# Shaping a minibinder for an HPr domain

The target is an HPr domain-containing protein from Bacillaceae, and the sequence shown may be just one domain of it. Its site is a mostly helical surface where a hydrophobic patch adjoins positively charged side chains. The binder has 70 residues and meets this surface with two helices.

Target sequence: MIEKQYHFSASIGLARLASTLVRISNKHLSKVVVEYKGITVELDYTLESIMDVMSLDIRPGDLFHIRFVGIDEVQALQLIEDQFGKMNL

Starting binder: SYRELMEAKEELREYKAMKRMAKRGKRRLMREYAGDGAMSAFIRRYYKYIREVLNQAIAELKAEIAELES

Co-folded model of the target and the binder:
């Protein structure tokens, strides 16, 4: 299990973050779990997962956590951090 | 850079594919619950919100693509 903490930058909207996380979770076998203020959402490649992340209502400037659990968890982390770098997170 | 532009355009294709998936899912559920007014109204509201979320992500990305092309 890998866990990383990120700031939600005002450089993108929550819709872009939620959509990106769901898009990335589809490319791996590992579970991608988002946590904000003690509430967790496990992502899968469904549009329902976008709604779940939107419902967390992560505010710009706040911290949130992503956990990666699975045999390809290092690769999932690498892809998410590559995408976050492109989005200036 | 050209690489950043191509990657952004790939991301845009993925969001558009997600919109097509949402449209197909909505049509399937509307047929399944045909005749159930409460469920039909819920399905319409649910997918309207999903479409709006995806459109917000797309609009943001299109602005980035325009900057990269300038």

All structures and outcomes here are computed predictions, so experiments might show different effects on binding.

At the start, binder helix 1 pairs E14 with target R23 and K27 and rests M18 against target L47 and I50. Helix 2 covers target M51 and M54. Residues belong to the binder unless marked as the target's; both chains have an I50. Each design is made from, and compared with, the incumbent, meaning the best design so far.

## Around target L47 and M51

What does A22V+F42K do to the starting binder?

Prediction: The pair destabilizes the complex. A22 only grazes target L47, and F42 has no consistent partner. The mutant cannot be placed reliably, so contacts leave the result unexplained.

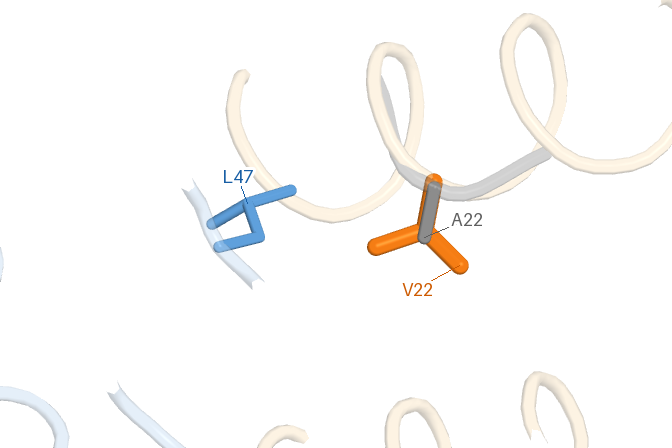
A22V near target L47, with the old side chain gray, the new one orange and target residues blue. Dashes in these pictures mark polar contacts in a single prediction; the text counts only contacts that most of the models share.

How does M18L+Y46L, with a leucine on each helix, fare?

Prediction: It greatly stabilizes the complex and becomes the incumbent. The binder shifts, and position 18 trades target L47 and I50 for target S19 and Y45, with a backbone hydrogen bond to the latter. L46 keeps the tyrosine's contact with target M51, while R28 gains a salt bridge to target E48. The shorter, branched leucines may let the helices settle more snugly, though neither can be credited alone.

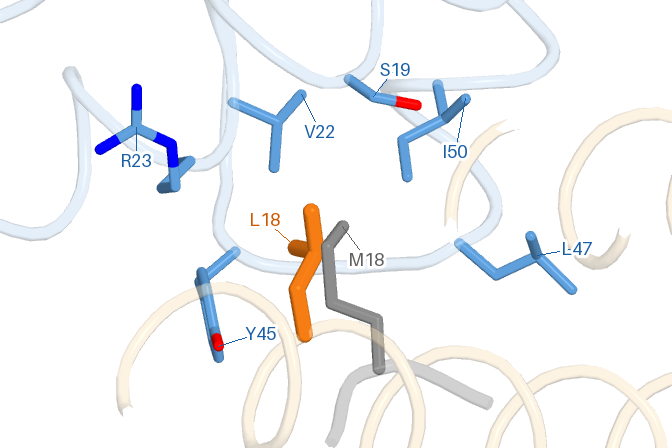
M18L among target S19, R23, Y45, L47 and I50.

With those leucines carried forward, what follows from M21D+F42W?

Prediction: The complex is strongly destabilized. In the incumbent, M21 lies against target Y45, T46 and L47, and F42 against target M51. No dependable pose emerges for the mutant. Aspartate may be costly to bury, and tryptophan may crowd its neighbors.

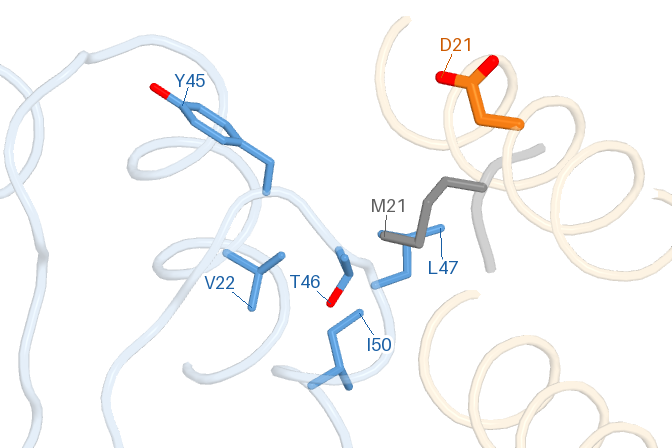
M21D beside target Y45, T46 and L47.

## The basic patch and its surroundings

What is the effect of the conservative pair E14Q+E60D?

Prediction: It sharply destabilizes the complex. E14 forms salt bridges with target R23 and K27, as E60 does with target R16. The new arrangement is uncertain, but glutamine removes a charge and aspartate shortens the reach of another, so either could weaken the pairing.

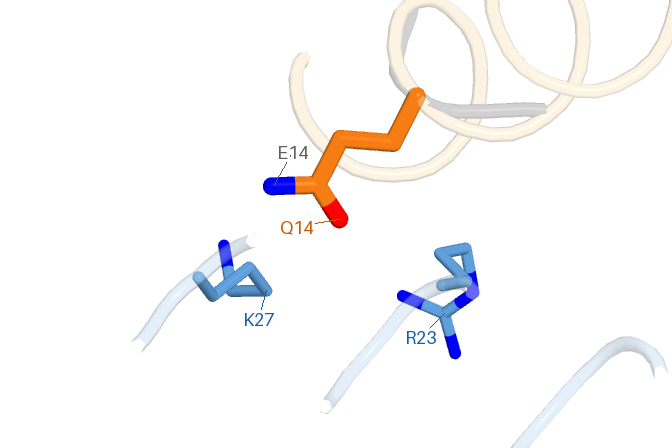
E14Q beside target R23 and K27, with the variant laid onto the incumbent's pose.

What happens with the tyrosines of E14Y+L29Y?

Prediction: They greatly destabilize the complex. Tyrosine cannot replace E14's charge beside target R23 and K27, and it adds bulk where L29 meets target E48. Lost attraction is a plausible cause, although the mutant's contacts are unresolved.

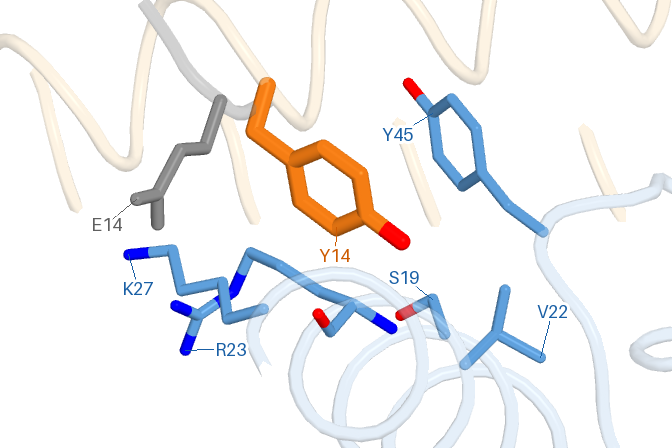
E14Y near target R23, K27 and Y45.

Further along helix 1, how does L18D+A22Y behave?

Prediction: The complex is heavily destabilized. As the binder shifts, D18 forms a salt bridge with target R23 in place of leucine's contacts with target S19 and Y45. Y22 presses on target L47 and I50, where alanine only skimmed the former, but M21 loses target L47. The new interactions apparently fail to repay the packing they displace.

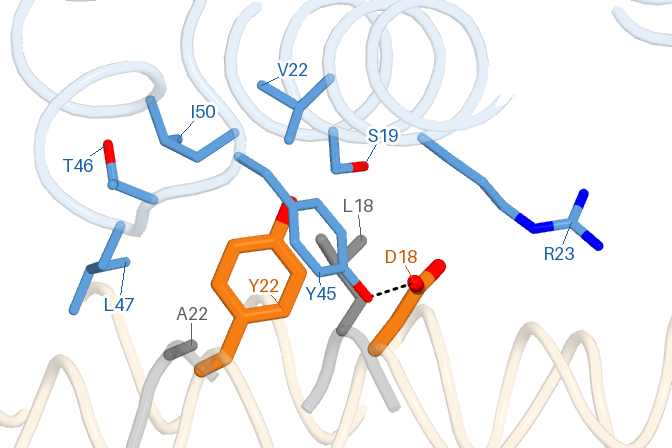
L18D+A22Y among target S19, R23, Y45, L47 and I50.

What comes of placing valines on this helix with Y15V+A22V?

Prediction: Stability is essentially unchanged, and the incumbent stays. V15 touches target R23 as the tyrosine did, V22 meets target L47 more fully than alanine, and E11 gains a salt bridge to target K86. The ring at position 15 seems dispensable in this combination.

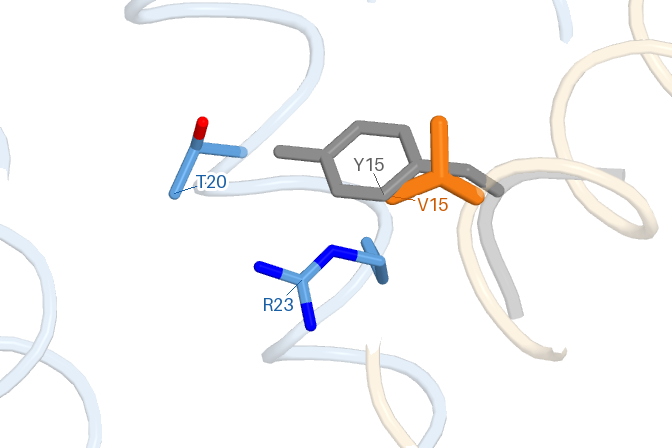
Y15V beside target T20 and R23.

## Across the middle, from target Y45 to M54

How does the complex respond to L46M+I50T on helix 2?

Prediction: It is strongly destabilized. M46 retains target M51 and adds target M54. Position 50 still touches target I50 but exchanges target M54 for L47. Threonine may bury its hydroxyl unfavorably among these nonpolar residues, though the flexible methionine could also contribute.

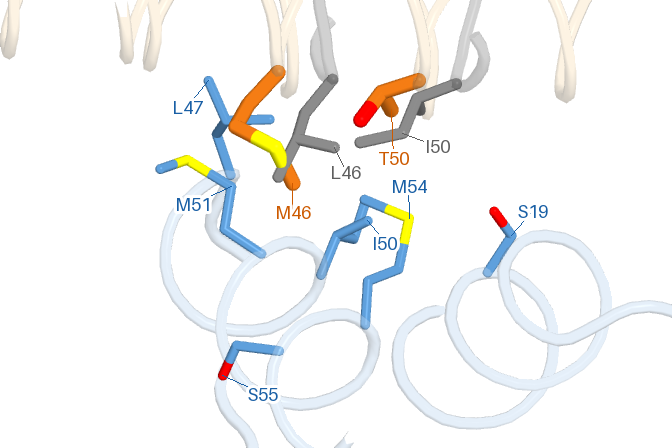
L46M+I50T facing target L47, I50, M51 and M54.

What does E14R+L18A bring?

Prediction: A large destabilization follows. Arginine puts a positive charge where E14 paired with target R23 and K27, and alanine removes most of the side chain that met target S19 and Y45. Repulsion and lost packing are reasonable inferences, but there is no trustworthy pose to check them against.

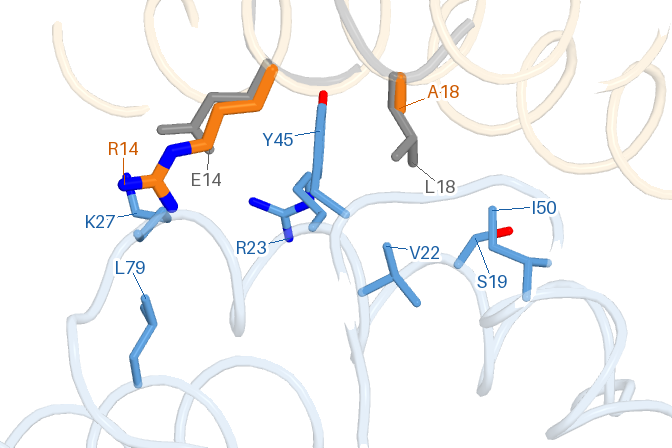
E14R+L18A near target S19, R23, K27 and Y45, with the variant laid onto the incumbent's pose.

How does E14Y+I50L compare with the incumbent?

Prediction: It severely destabilizes the complex. The charge facing target R23 and K27 disappears, and the side chain against target I50 and M54 branches differently. The binder's placement is unclear. Every E14 replacement points toward a need for the acid, although each comes with a second mutation.

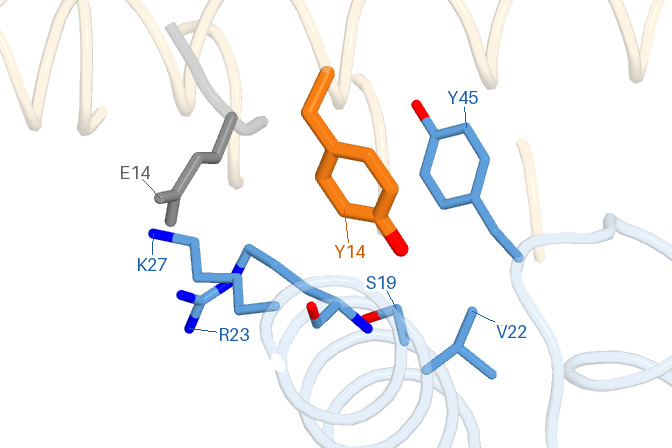
E14Y beside target S19, R23 and K27.

What if methionine returns to position 18 in L18M+Y49L?

Prediction: The complex is greatly destabilized. In a shifted pose, M18 contacts target R23 and L47 instead of target S19 and Y45, and the backbone hydrogen bond is gone. Position 49 moves from target A15 and M54 to target M51. M21 also loses target Y45, suggesting a looser hold on that loop.

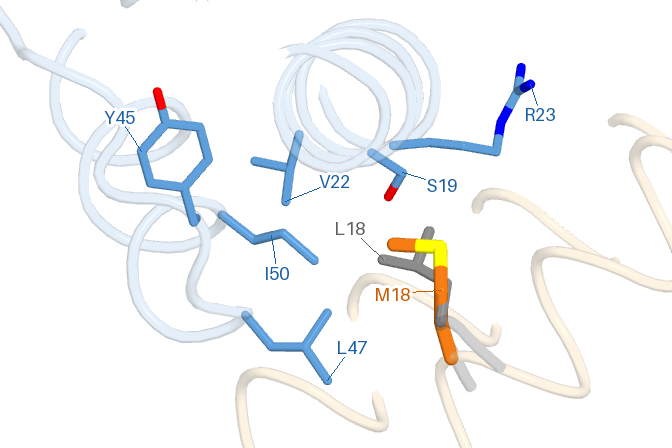
L18M among target S19, R23, Y45 and L47.

And with a different partner, in L18M+L46F?

Prediction: This strongly destabilizes the complex too. M18 touches target R23 and Y45 but lacks the backbone hydrogen bond, while F46 spreads beyond target M51 to target L47 and E48. The binder shifts, and R28 loses its salt bridge to target E48. A larger ring may reach more surface while disturbing the overall fit.

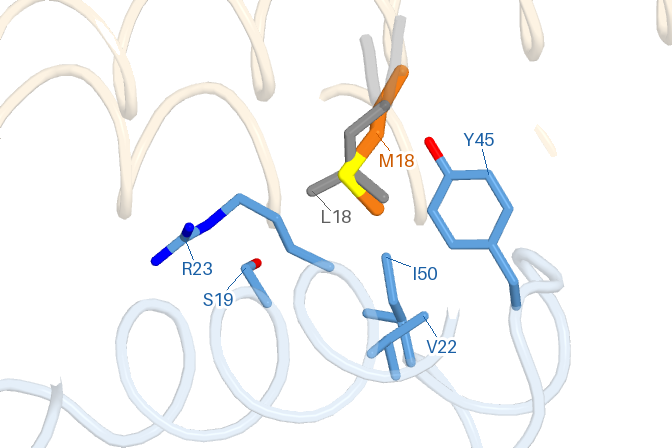
L18M near target S19, R23 and Y45.

Where does L18M+I50A lead?

Prediction: The pair greatly destabilizes the complex. It replaces the leucine against target S19 and Y45 and trims the side chain against target I50 and M54. Alanine could leave a hollow there, but the mutant has no well-defined pose to confirm it.

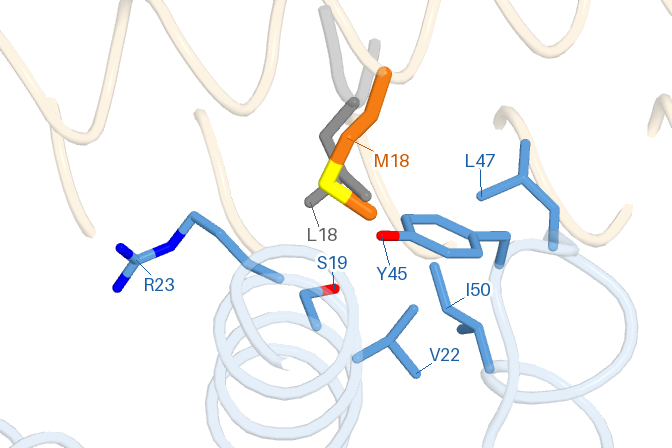
L18M beside target S19, Y45, L47 and I50.

What do the smaller side chains of I43T+L46V do?

Prediction: They sharply destabilize the complex. Position 43 loses its faint contact with target M51, which V46 still touches as leucine did. The pose shifts, however, and L18 loses both target S19 and its hydrogen bond to target Y45. Changes on helix 2 thus appear able to unseat helix 1.

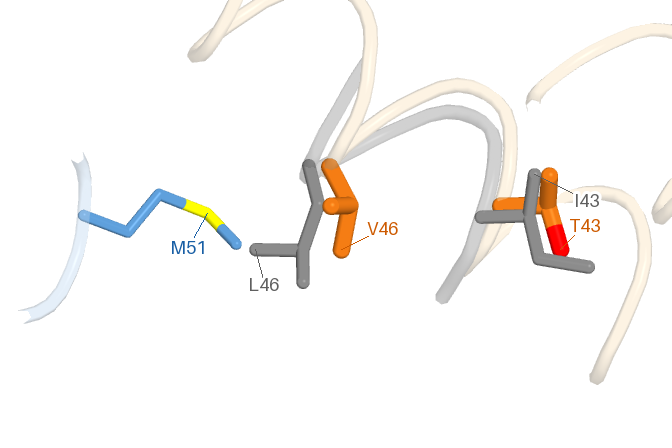
I43T+L46V near target M51, with the old binder laid onto the new pose.

How do the neighboring glutamates of A17E+L18E fare?

Prediction: The complex is heavily destabilized. A17 brushed target Y45, whereas E17 has no lasting partner. The binder adopts a different pose, with position 18 leaving target S19 and Y45 to hydrogen-bond with the backbone of target L14 and A15. As with aspartate, a charge seems ill suited to leucine's place.

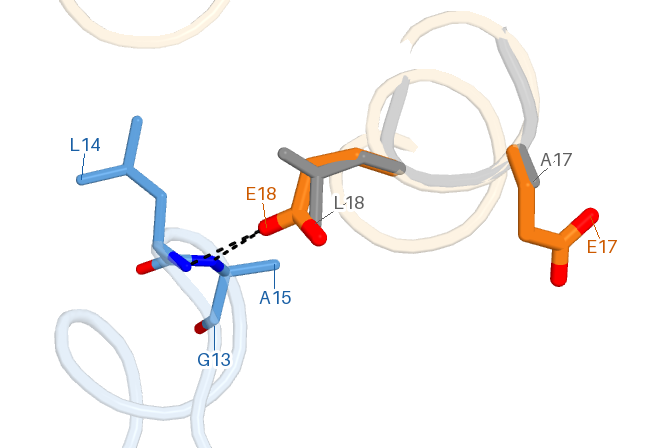
A17E+L18E near target G13, L14 and A15, with the old binder laid onto the new pose.

What results from F42E+L46Y, which restores the original tyrosine?

Prediction: The design strongly destabilizes the complex. Y46 keeps leucine's contact with target M51, but E42 gives up the ring's contact with it, and Y49 loses target A15. Poorer nonpolar cover of that methionine may be responsible.

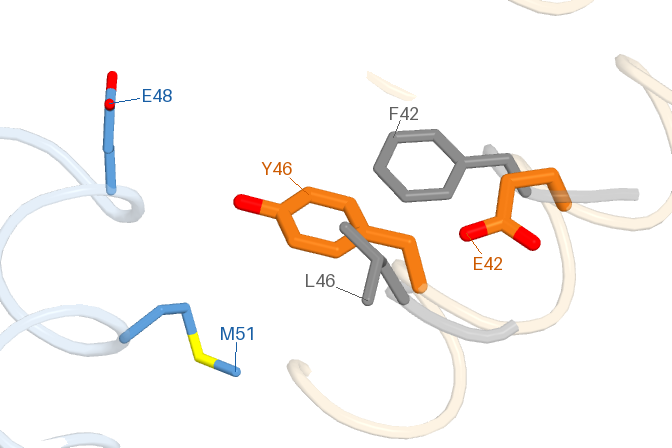
F42E+L46Y near target E48 and M51, with the old binder laid onto the new pose.

## Helix 2 beside target A15 and M54

What happens when Y49A+V53Y moves a tyrosine one helical turn along?

Prediction: The move stabilizes the complex, and this design becomes the incumbent. A49 only skims target A15 and M54, where Y49 rested. Y53 keeps valine's contacts with target A15 and R16 and extends to target S19. Y15 gains a hydrogen bond to target R23, while E60 loses its salt bridge to target R16. The ring may fit better at its new position, though the mutations are not tested separately.

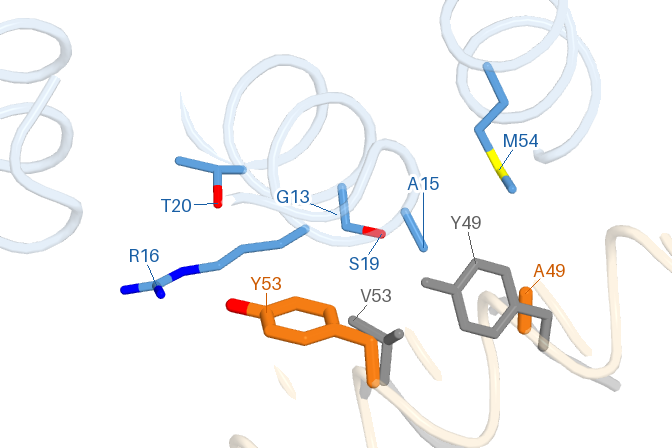
Y49A+V53Y facing target A15, R16, S19 and M54.

On this background, what is the effect of L29K+I50V?

Prediction: It greatly destabilizes the complex. Position 29 leaves target E48 to touch target M51 and form a salt bridge with target D52. V50 retains target I50 and M54 and adds target A15. Meanwhile, E14 no longer lies against target R23 and K27, and L18 loses its hydrogen bond to target Y45. These losses may outweigh the gains.

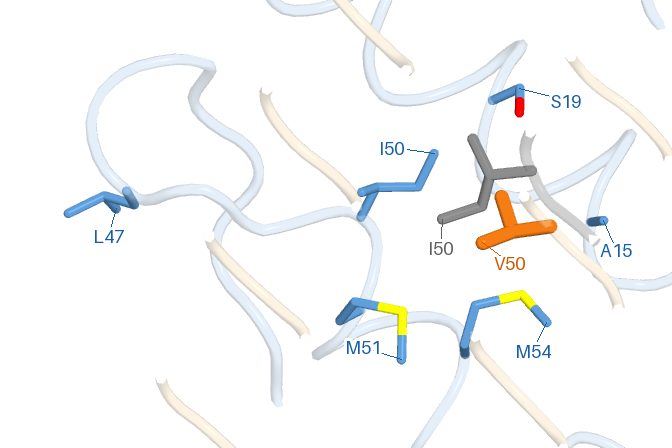
I50V among target A15, I50 and M54.

How does F42K+A49L turn out?

Prediction: Stability stays about level, so the incumbent is kept. K42 gives up phenylalanine's contact with target M51 and merely brushes target S55, while L49 meets target M54 more firmly than alanine. The effects may cancel, or both may be small.

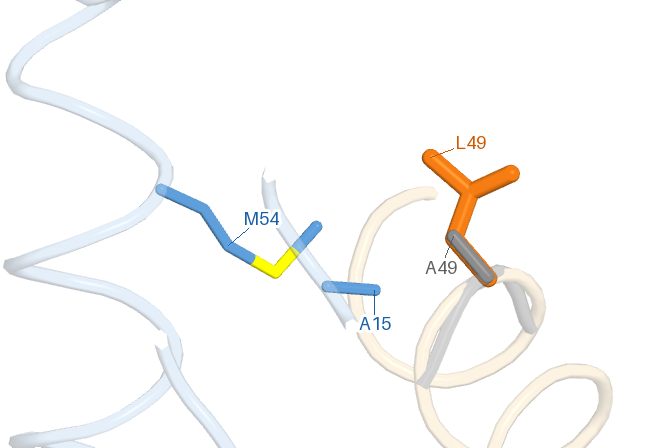
A49L beside target A15 and M54.

## The interface as a whole

The best design carries M18L+Y46L+Y49A+V53Y. Together these mutations are predicted to stabilize the complex greatly relative to the start, and the interface is modelled with confidence.

Final binder: SYRELMEAKEELREYKALKRMAKRGKRRLMREYAGDGAMSAFIRRLYKAIREYLNQAIAELKAEIAELES

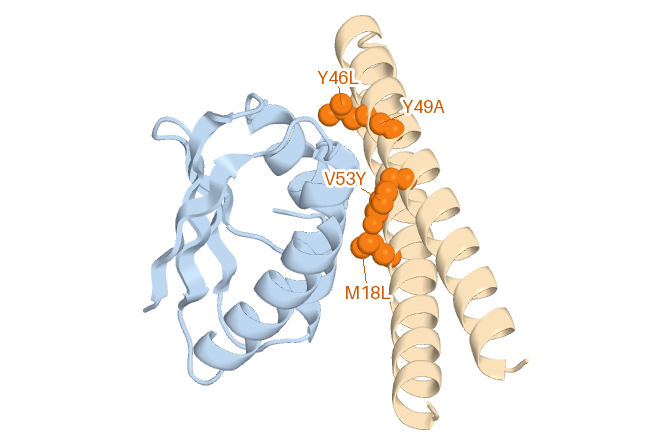
The final complex, with the target pale blue, the binder pale orange and the side chains that differ from the start as orange spheres.

Because mutations come in pairs, preferences at single positions remain inferences. On helix 1, the predictions favor acids facing the basic patch, with E11 at target R23 and E14 at target R23 and K27. They also favor leucine at 18 against target S19 and Y45, and methionine at 21 along target Y45, T46 and L47. R28 and L29 meet target E48, and positions 15 and 22 tolerate a pair of valines.

On helix 2, the predictions favor closely fitted hydrophobic side chains: leucine at 46 and isoleucine at 50 over target I50, M51 and M54. Tyrosine at 53, paired with a smaller residue at 49, covers target A15, R16 and S19. F42 adds cover for target M51, though lysine is tolerated there alongside L49.

The predictions disfavor removing the negative charge at 14, placing acids at 18 or 21, and even conservative replacements of L18, L46 or I50. This target appears to reward keeping both helices seated more than it rewards an extra salt bridge or a broader contact that moves them.